Side-chain variants of a nanobody designed against SarZ

The starting design was a 115-residue nanobody (VHH) modelled on a largely helical surface of SarZ, an HTH-type transcriptional regulator from Lactobacillales, with all three of its complementarity-determining regions (CDRs) in contact. All structures and binding effects described here were computed, not observed in experiments.

Target sequence: MTTHVHIADQLCFSTYNVNRLFNKFYQEALAPYKLTYSQYLLLTALWENDHQELRDLGEVLHLKSNTLTPLVKRMEQRGWVSRTRPDDKRRLIVNLTDKAKASEEPIHEELATCLGRRHMSYEDYQQALALNQKFIAAFNE

Starting design: QLQLVESGGGLVQAGGSMRLSCAASRNIEYYEVGWHRQAPGKQRELVAKIYLEEIDYADSVKGRFTISRDNTKNTVYLQMNSLKVEDTAVYYCAAPLIPVGKTYWGQGTQVTVSS

Computed backbone of the complex, before any changes:
Amino acid sequence: MTTHVHIADQLCFSTYNVNRLFNKFYQEALAPYKLTYSQYLLLTALWENDHQELRDLGEVLHLKSNTLTPLVKRMEQRGWVSRTRPDDKRRLIVNLTDKAKASEEPIHEELATCLGRRHMSYEDYQQALALNQKFIAAFNE
Amino acid sequence: QLQLVESGGGLVQAGGSMRLSCAASRNIEYYEVGWHRQAPGKQRELVAKIYLEEIDYADSVKGRFTISRDNTKNTVYLQMNSLKVEDTAVYYCAAPLIPVGKTYWGQGTQVTVSS
């Protein structure tokens, strides 16, 4: 048993480093589509459930309004989403464009190929996801 | 989108051999590809999988089945030897799509082993 705590042995640093490397990976893999990781996550939420209120997207993505609003605006300007107010203008709905709908499968297949080149098996990915879910549950009290 | 097409199924006597093919519409070198089977009234089960040089088999088929891949043909094979009646099933080729958890499936090919 050592009297020193090595930074490489701390799970918190390991998690921080994995997150940093995932962000770098996605930045590189998404570059041909000119999408940031945050923009990809927004598309993922909408690919699962289109026509979501801006507030609901913030809750799903754990993003504050001051981050989410300019992200959605930029994506609208680039033709990925549209914003509508179908009722008395109280609700702001974010919708996928045809460009975004057509891009789902090609983007997912490219990411799978890129991730597969990193020698990350499906089994390893599933085990890591399961452990992350346990930590998320534990830390949400 | 990735398409997977199985072929090679049919009727065979117990003790016999059969080779299944799973042809992909694009390069699958970096995908994990598996063979699954589903007998009538049973749940679908993994039989064999291949990812790069890593190969795994279900205990029920070890020593009898061999999975292999030809990347030049975008094809994964399942060589089935010493077939038993209990191997009778529809055999499916599958490739899970990391990171999204979606799985591409073929339509399946029937394998019937008669005694």

Residues were numbered sequentially along each chain, not by an antibody scheme. At one end of the interface, binder Arg26 and Lys102 formed salt bridges with target Glu109 and Glu105, respectively. In the middle, the binder's nonpolar CDR3 stretch from Leu97 to Val100 covered target His108, Leu111, Ala112, Leu115, Tyr122 and Tyr125, while binder Tyr30 lay against target Gly116 and Arg117. At the other end, binder Glu32, Pro96 and CDR2 met the target segment from His119 to Glu123. Each mutant was made from the best design so far and compared with it.

(1) Benchmarked against the starting design, the E32A mutant ranked higher for predicted binding. Binder Glu32, in CDR1, had rested against target Tyr122 and hydrogen-bonded to its backbone. Alanine kept the packing without the bond. Elsewhere, binder Lys49 reached Tyr122 and binder Arg26 gained a salt bridge to target Glu105, although binder Leu2 and Tyr51 lost hydrogen bonds. A carboxylate is costly to strip of water, and near target Glu123 it may have cost more than its bond returned. E32A was carried forward.

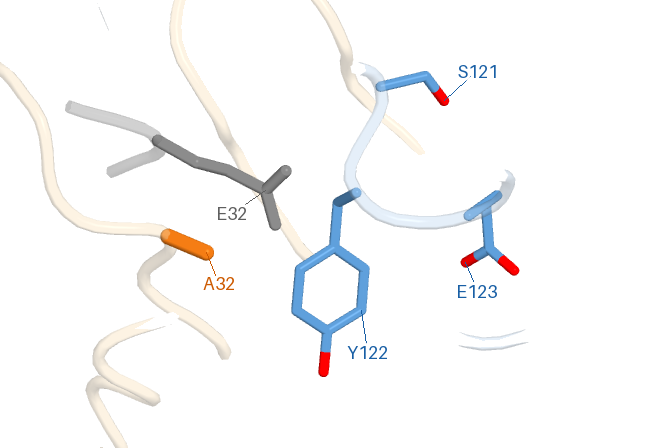
E32A beside target Ser121, Tyr122 and Glu123, with the old side chain in gray, the new one in orange and target residues in blue. In every panel, a dashed line is a polar contact in that particular model; only those that persist from model to model count as bonds in the text.

(2) For Y30Q, the computed call was weaker binding. The ring of binder Tyr30, in CDR1, had spanned target Thr113, Gly116 and Arg117, whereas glutamine met only Thr113. Backbone hydrogen bonds from binder Ile98 and Pro99 also disappeared. Glycine leaves a shallow patch on a helix, which a polar, flexible side chain probably covered less well than a hydrophobic one. Tyr30 was retained.

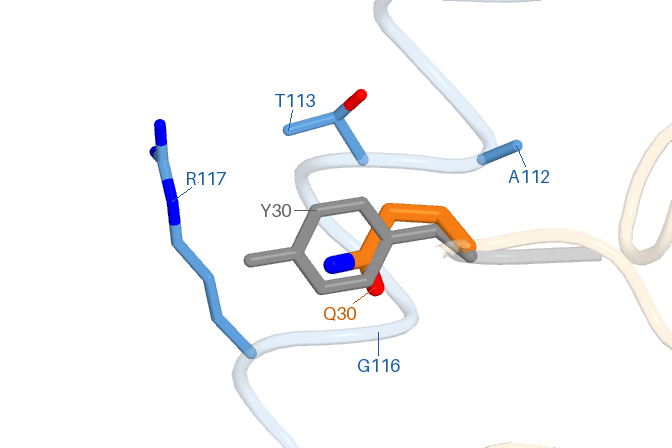
Y30Q with target Ala112, Thr113, Gly116 and Arg117.

(3) Y30R: a worse binder in the prediction. Arginine only grazed target Thr113 and gave up the tyrosine's contacts with Gly116 and Arg117, and binder Leu52 also came away from Gly116. Repulsion from target Arg117 was conceivable, but neutral glutamine had also ranked lower, so lost nonpolar coverage was the simpler inference. The change was dropped.

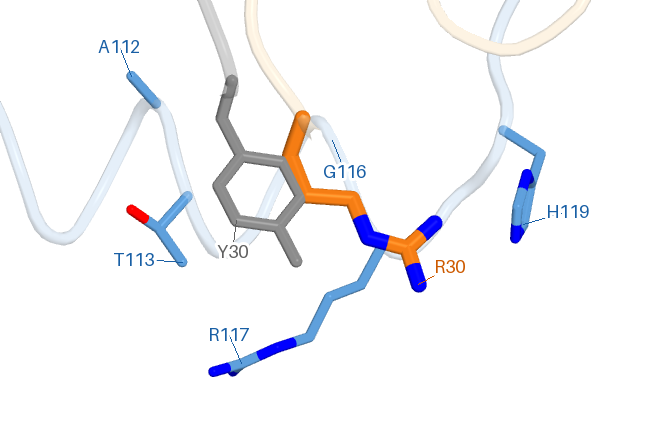
Y30R with target Ala112, Thr113, Gly116, Arg117 and His119.

(4) Against the best design so far, the I98F mutant ranked about equally for predicted binding. Binder Ile98, in CDR3, sat among target Leu115, Tyr122 and Tyr125. Phenylalanine kept these partners and added Met120, but the backbone hydrogen bond to Tyr125 was lost. This hydrophobic patch appeared to accept either a branched or an aromatic side chain, with no net reward for extra bulk. Ile98 stayed.

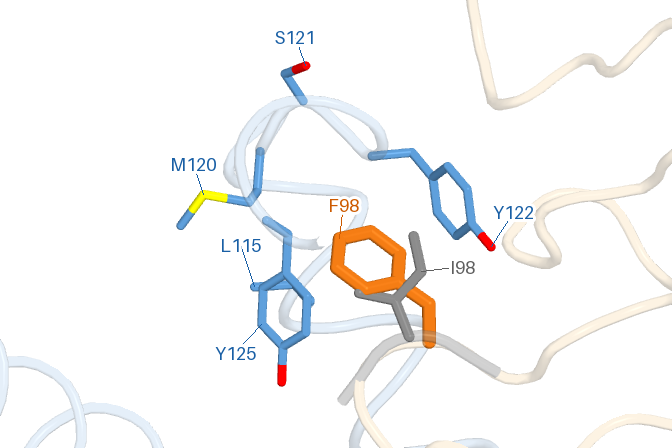
I98F with target Leu115, Met120, Ser121, Tyr122 and Tyr125.

(5) For Y104F, the call was no real difference in modelled binding. Removing the hydroxyl from binder Tyr104, in CDR3, removed its hydrogen bond to target Glu105 and left the ring without a lasting contact. Binder Gln1 and Arg26 made new contacts with Glu105, which may have compensated. Alternatively, the bond was worth little, as is common where water competes. Tyr104 was kept.

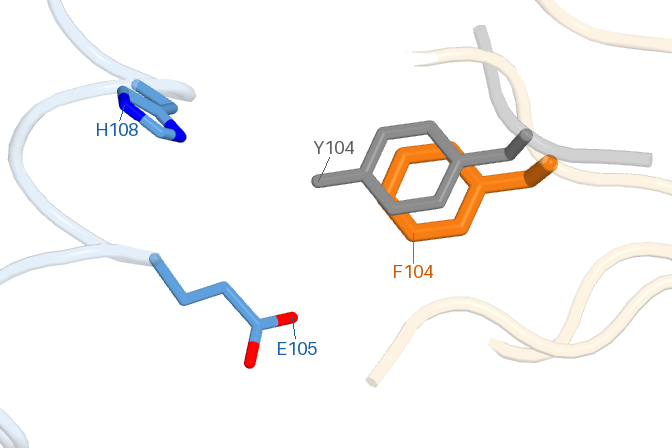
Y104F with target Glu105 and His108.

(6) P99A: a predicted loss in binding. Binder Pro99, in CDR3, had nestled against target Leu111, Ala112 and Leu115, with its backbone hydrogen-bonded to target Tyr26. Alanine made only glancing contact with target Tyr26, Leu115 and Tyr125. A single methyl group was probably too small to fill this hydrophobic hollow, and the change was not adopted.

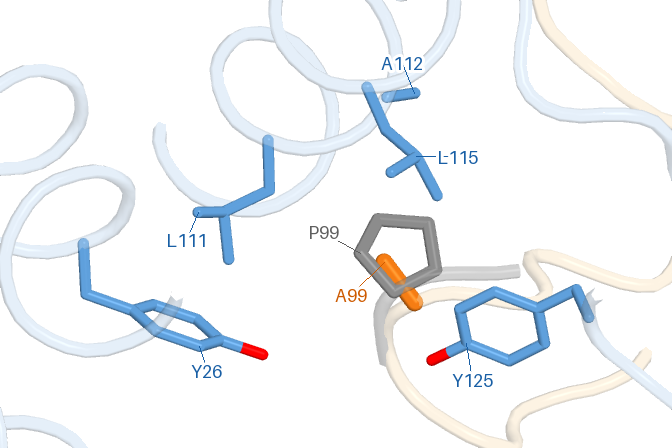
P99A with target Tyr26, Leu111, Ala112, Leu115 and Tyr125.

(7) Compared with the best design so far, the R26F mutant ranked far lower for predicted binding. Binder Arg26, in CDR1, had formed salt bridges with target Glu105 and Glu109, one helical turn apart. The mutant could not be placed reliably on the target, so its contacts were unknown. Phenylalanine has no charge to offer the glutamates, which suggested that charge pairing helped to anchor the binder. Arg26 was retained.

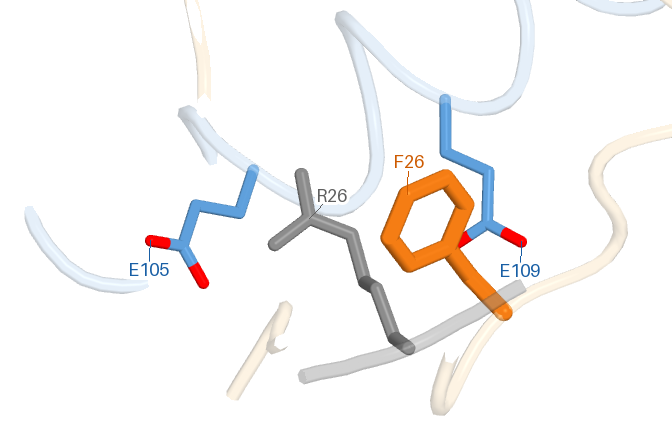
R26F with target Glu105 and Glu109.

(8) For R26E, the computed call was much weaker binding. This change put a negative charge where the binder's arginine had paired with target Glu105 and Glu109. Again no dependable binding geometry emerged, so repulsion among the carboxylates was an inference from the earlier structure. The change was discarded.

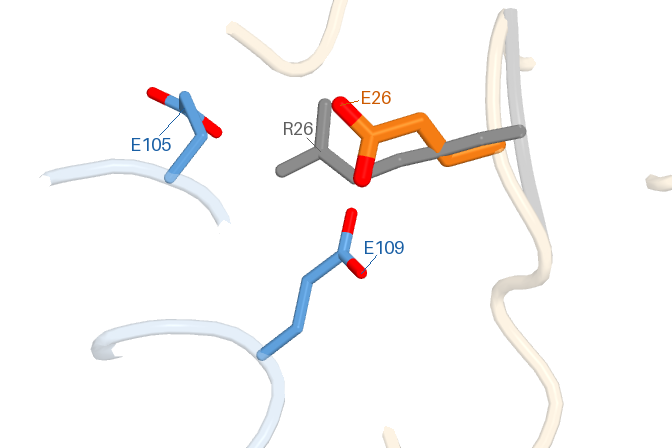
The R26E mutant laid onto the earlier design's pose, with target Glu105 and Glu109.

(9) P96H: a better binder by prediction. Both proline and histidine at this CDR3 position lay against target Tyr122, and the differences in contact arose elsewhere. Binder Tyr31 gained packing and a hydrogen bond with target Glu109, and the backbone of binder Gln1 bonded to target Glu105, while binder Ile98, Pro99 and Tyr104 lost hydrogen bonds. The imidazole may have suited the tyrosine ring better, or removing proline may have let the loop settle, but the contacts did not single out a cause. P96H was carried forward, making E32A+P96H the best design so far.

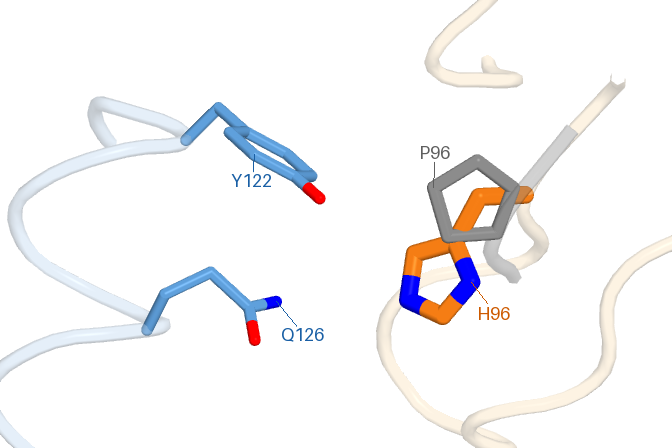
P96H with target Tyr122 and Gln126.

(10) Benchmarked against E32A+P96H, the D56N mutant ranked about equally for computed binding. Binder Asp56, in CDR2, had been near the like-charged target Glu123 in the starting design but had no persistent contact by this stage. Asparagine merely brushed Glu123. The position seemed too peripheral for neutralizing it to matter, and Asp56 stayed.

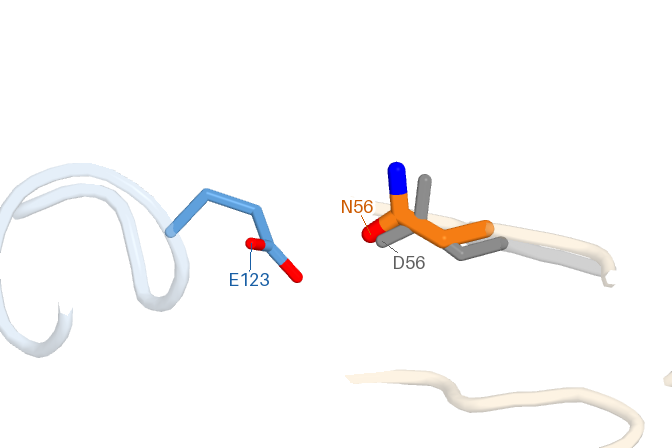
D56N with target Glu123.

(11) For R26E, now made with His96 present, the call was worse predicted binding. This time the complex could be modelled, and it placed binder Glu26 close to target Glu105 and Glu109, exchanging salt bridges for like charges. The penalty was smaller than in mutant 8, perhaps because His96 helped to hold the rest of the interface, but the direction was the same. Arg26 was kept.

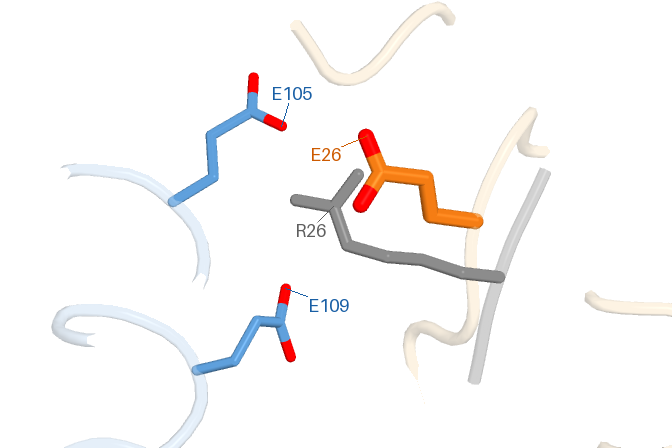
R26E with target Glu105 and Glu109.

(12) R26Y: a worse binder as modelled. The binder's new tyrosine lay against target Glu105 and Glu109 but could not replace the salt bridges, and binder Tyr31 lost its packing against Glu109. Together with the phenylalanine and glutamate mutants, this implied that covering the acidic patch was insufficient without a positive charge. The change was dropped.

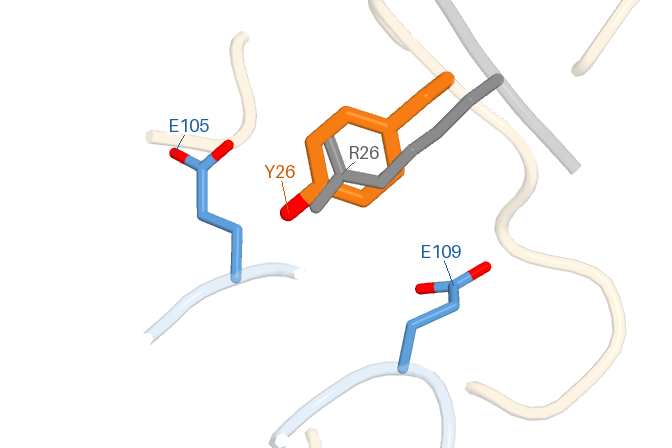
R26Y with target Glu105 and Glu109.

(13) Set against the best design so far, the Y30I mutant ranked about level for predicted binding. Binder Tyr30 now covered target Ala112, Thr113 and Gly116. Isoleucine kept Ala112 and Thr113 and traded Gly116 for Glu109, while binder His96 gained a hydrogen bond to target Tyr122. Since isoleucine was tolerated where glutamine and arginine had not been, hydrophobic bulk seemed more important here than an aromatic ring. With no gain, Tyr30 remained.

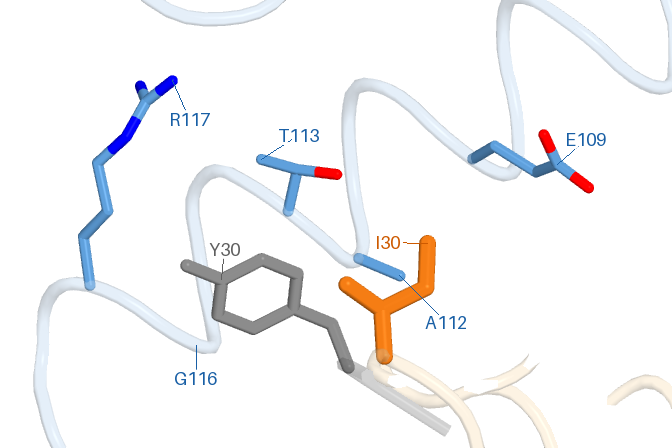
Y30I with target Glu109, Ala112, Thr113, Gly116 and Arg117.

(14) For P99Y, the computed call was far weaker binding. Tyrosine kept the proline's contact with target Leu115 and reached Tyr125, but lost Leu111 and Ala112. Binder Leu52 also parted from target Gly116, although binder Tyr104 regained its hydrogen bond to target Glu105. The long, rigid side chain with its polar tip probably could not fit the hollow that proline occupied. Pro99 was retained.

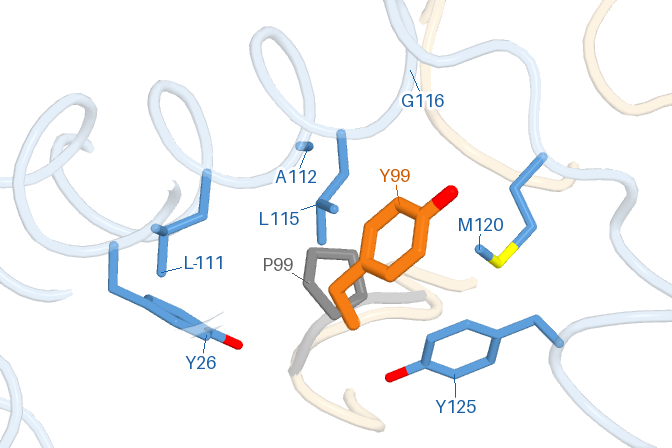
P99Y with target Tyr26, Leu111, Ala112, Leu115, Gly116, Met120 and Tyr125.

(15) P99L: essentially no change in predicted binding. Leucine preserved the contacts with target Leu111 and Leu115, lost Ala112, and extended to target Phe25, Tyr26 and Tyr125. Proline's backbone constraint therefore appeared dispensable. Read alongside alanine and tyrosine, the result pointed to a site suited to a medium-sized aliphatic side chain. The best design so far kept its proline.

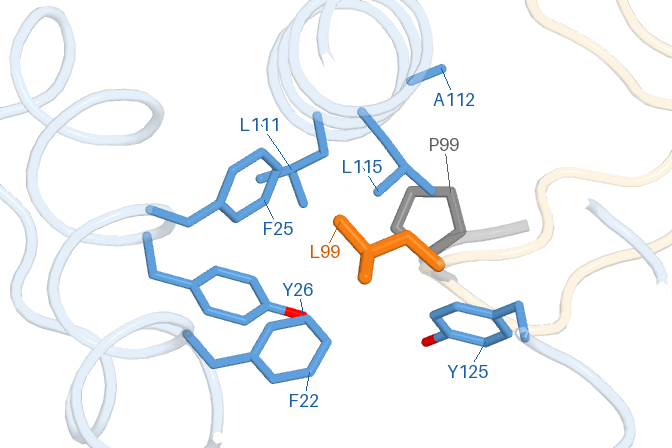
P99L with target Phe22, Phe25, Tyr26, Leu111, Ala112, Leu115 and Tyr125.

(16) Relative to the best design so far, the L97H mutant ranked about equally for modelled binding. Binder Leu97, in CDR3, leaned on target His108 and Ala112. Histidine maintained both contacts and added a hydrogen bond to the His108 backbone. That bond may only have repaid the cost of drawing a polar ring out of water. The change was not carried forward.

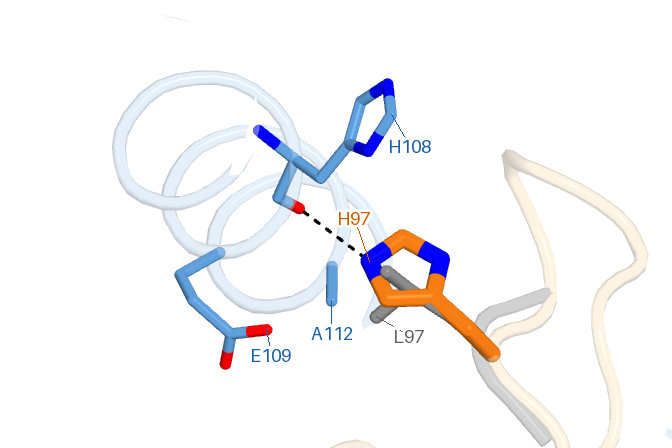
L97H with target His108, Glu109 and Ala112.

(17) For L97A, the call was better predicted binding. Alanine gave up the leucine's contacts with target His108 and Ala112 and made no stable ones of its own. Binder Arg26 settled against target Glu105 and Pro106 while losing its salt bridge to Glu105. The hydrogen bond from binder Tyr31 moved to the backbone of target Glu109, and binder Gln1 lost its bond to Glu105. These exchanges did not clearly explain the gain. Possibly both leucine and histidine crowded the helix, and a smaller residue let the neighboring loops seat more comfortably. L97A was kept.

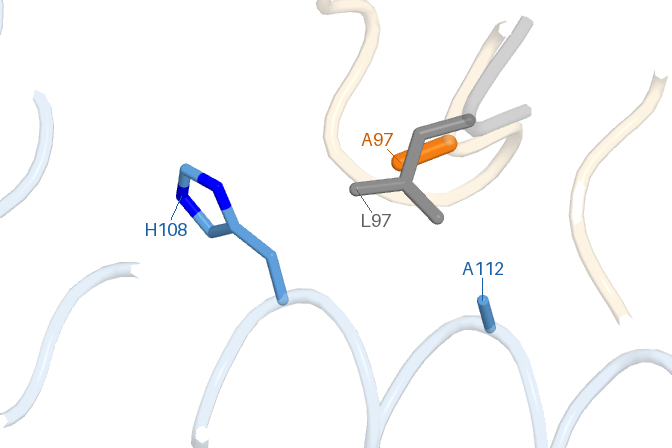
L97A with target His108 and Ala112.

The best design overall was E32A+P96H+L97A. It ranked far above the starting design for predicted binding, and its interface was modelled with confidence.

Final design: QLQLVESGGGLVQAGGSMRLSCAASRNIEYYAVGWHRQAPGKQRELVAKIYLEEIDYADSVKGRFTISRDNTKNTVYLQMNSLKVEDTAVYYCAAHAIPVGKTYWGQGTQVTVSS

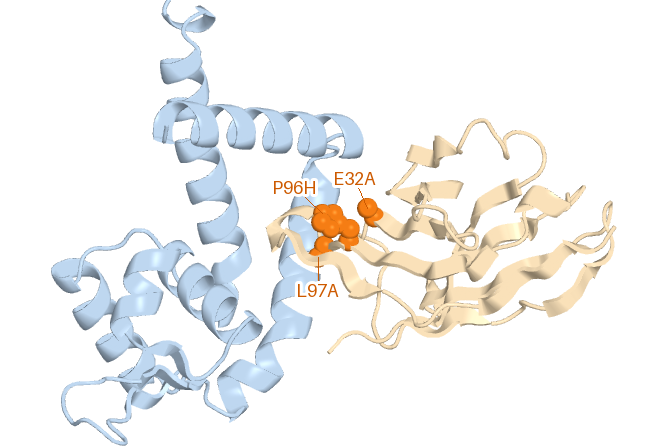
The whole final complex, with the target in pale blue, the binder in pale orange and the side chains changed by E32A+P96H+L97A as orange spheres.

Taken together, the predictions favored a binder that combined a charged anchor with closely fitted hydrophobic packing. Binder position 26 did best with arginine, which faced target Glu105 and Glu109 and kept a salt bridge to the latter in the final design. Binder position 99 called for proline or leucine in the hollow lined by target Phe25, Tyr26, Leu111 and Leu115. Beside it, position 98 accepted isoleucine or phenylalanine against target Leu115, Tyr122 and Tyr125, and binder position 30 preferred tyrosine or isoleucine over the target helix around Thr113.

Around these contacts, the predictions favored alanine at binder positions 32 and 97, and histidine over proline at position 96 next to target Tyr122. Adding or removing a single hydrogen bond was a poor guide to the ranking. The choices to avoid in the binder, by the same predictions, were an acidic or aromatic residue at 26, a flexible polar residue at 30, glutamate at 32, and a side chain as small as alanine or as large as tyrosine at 99.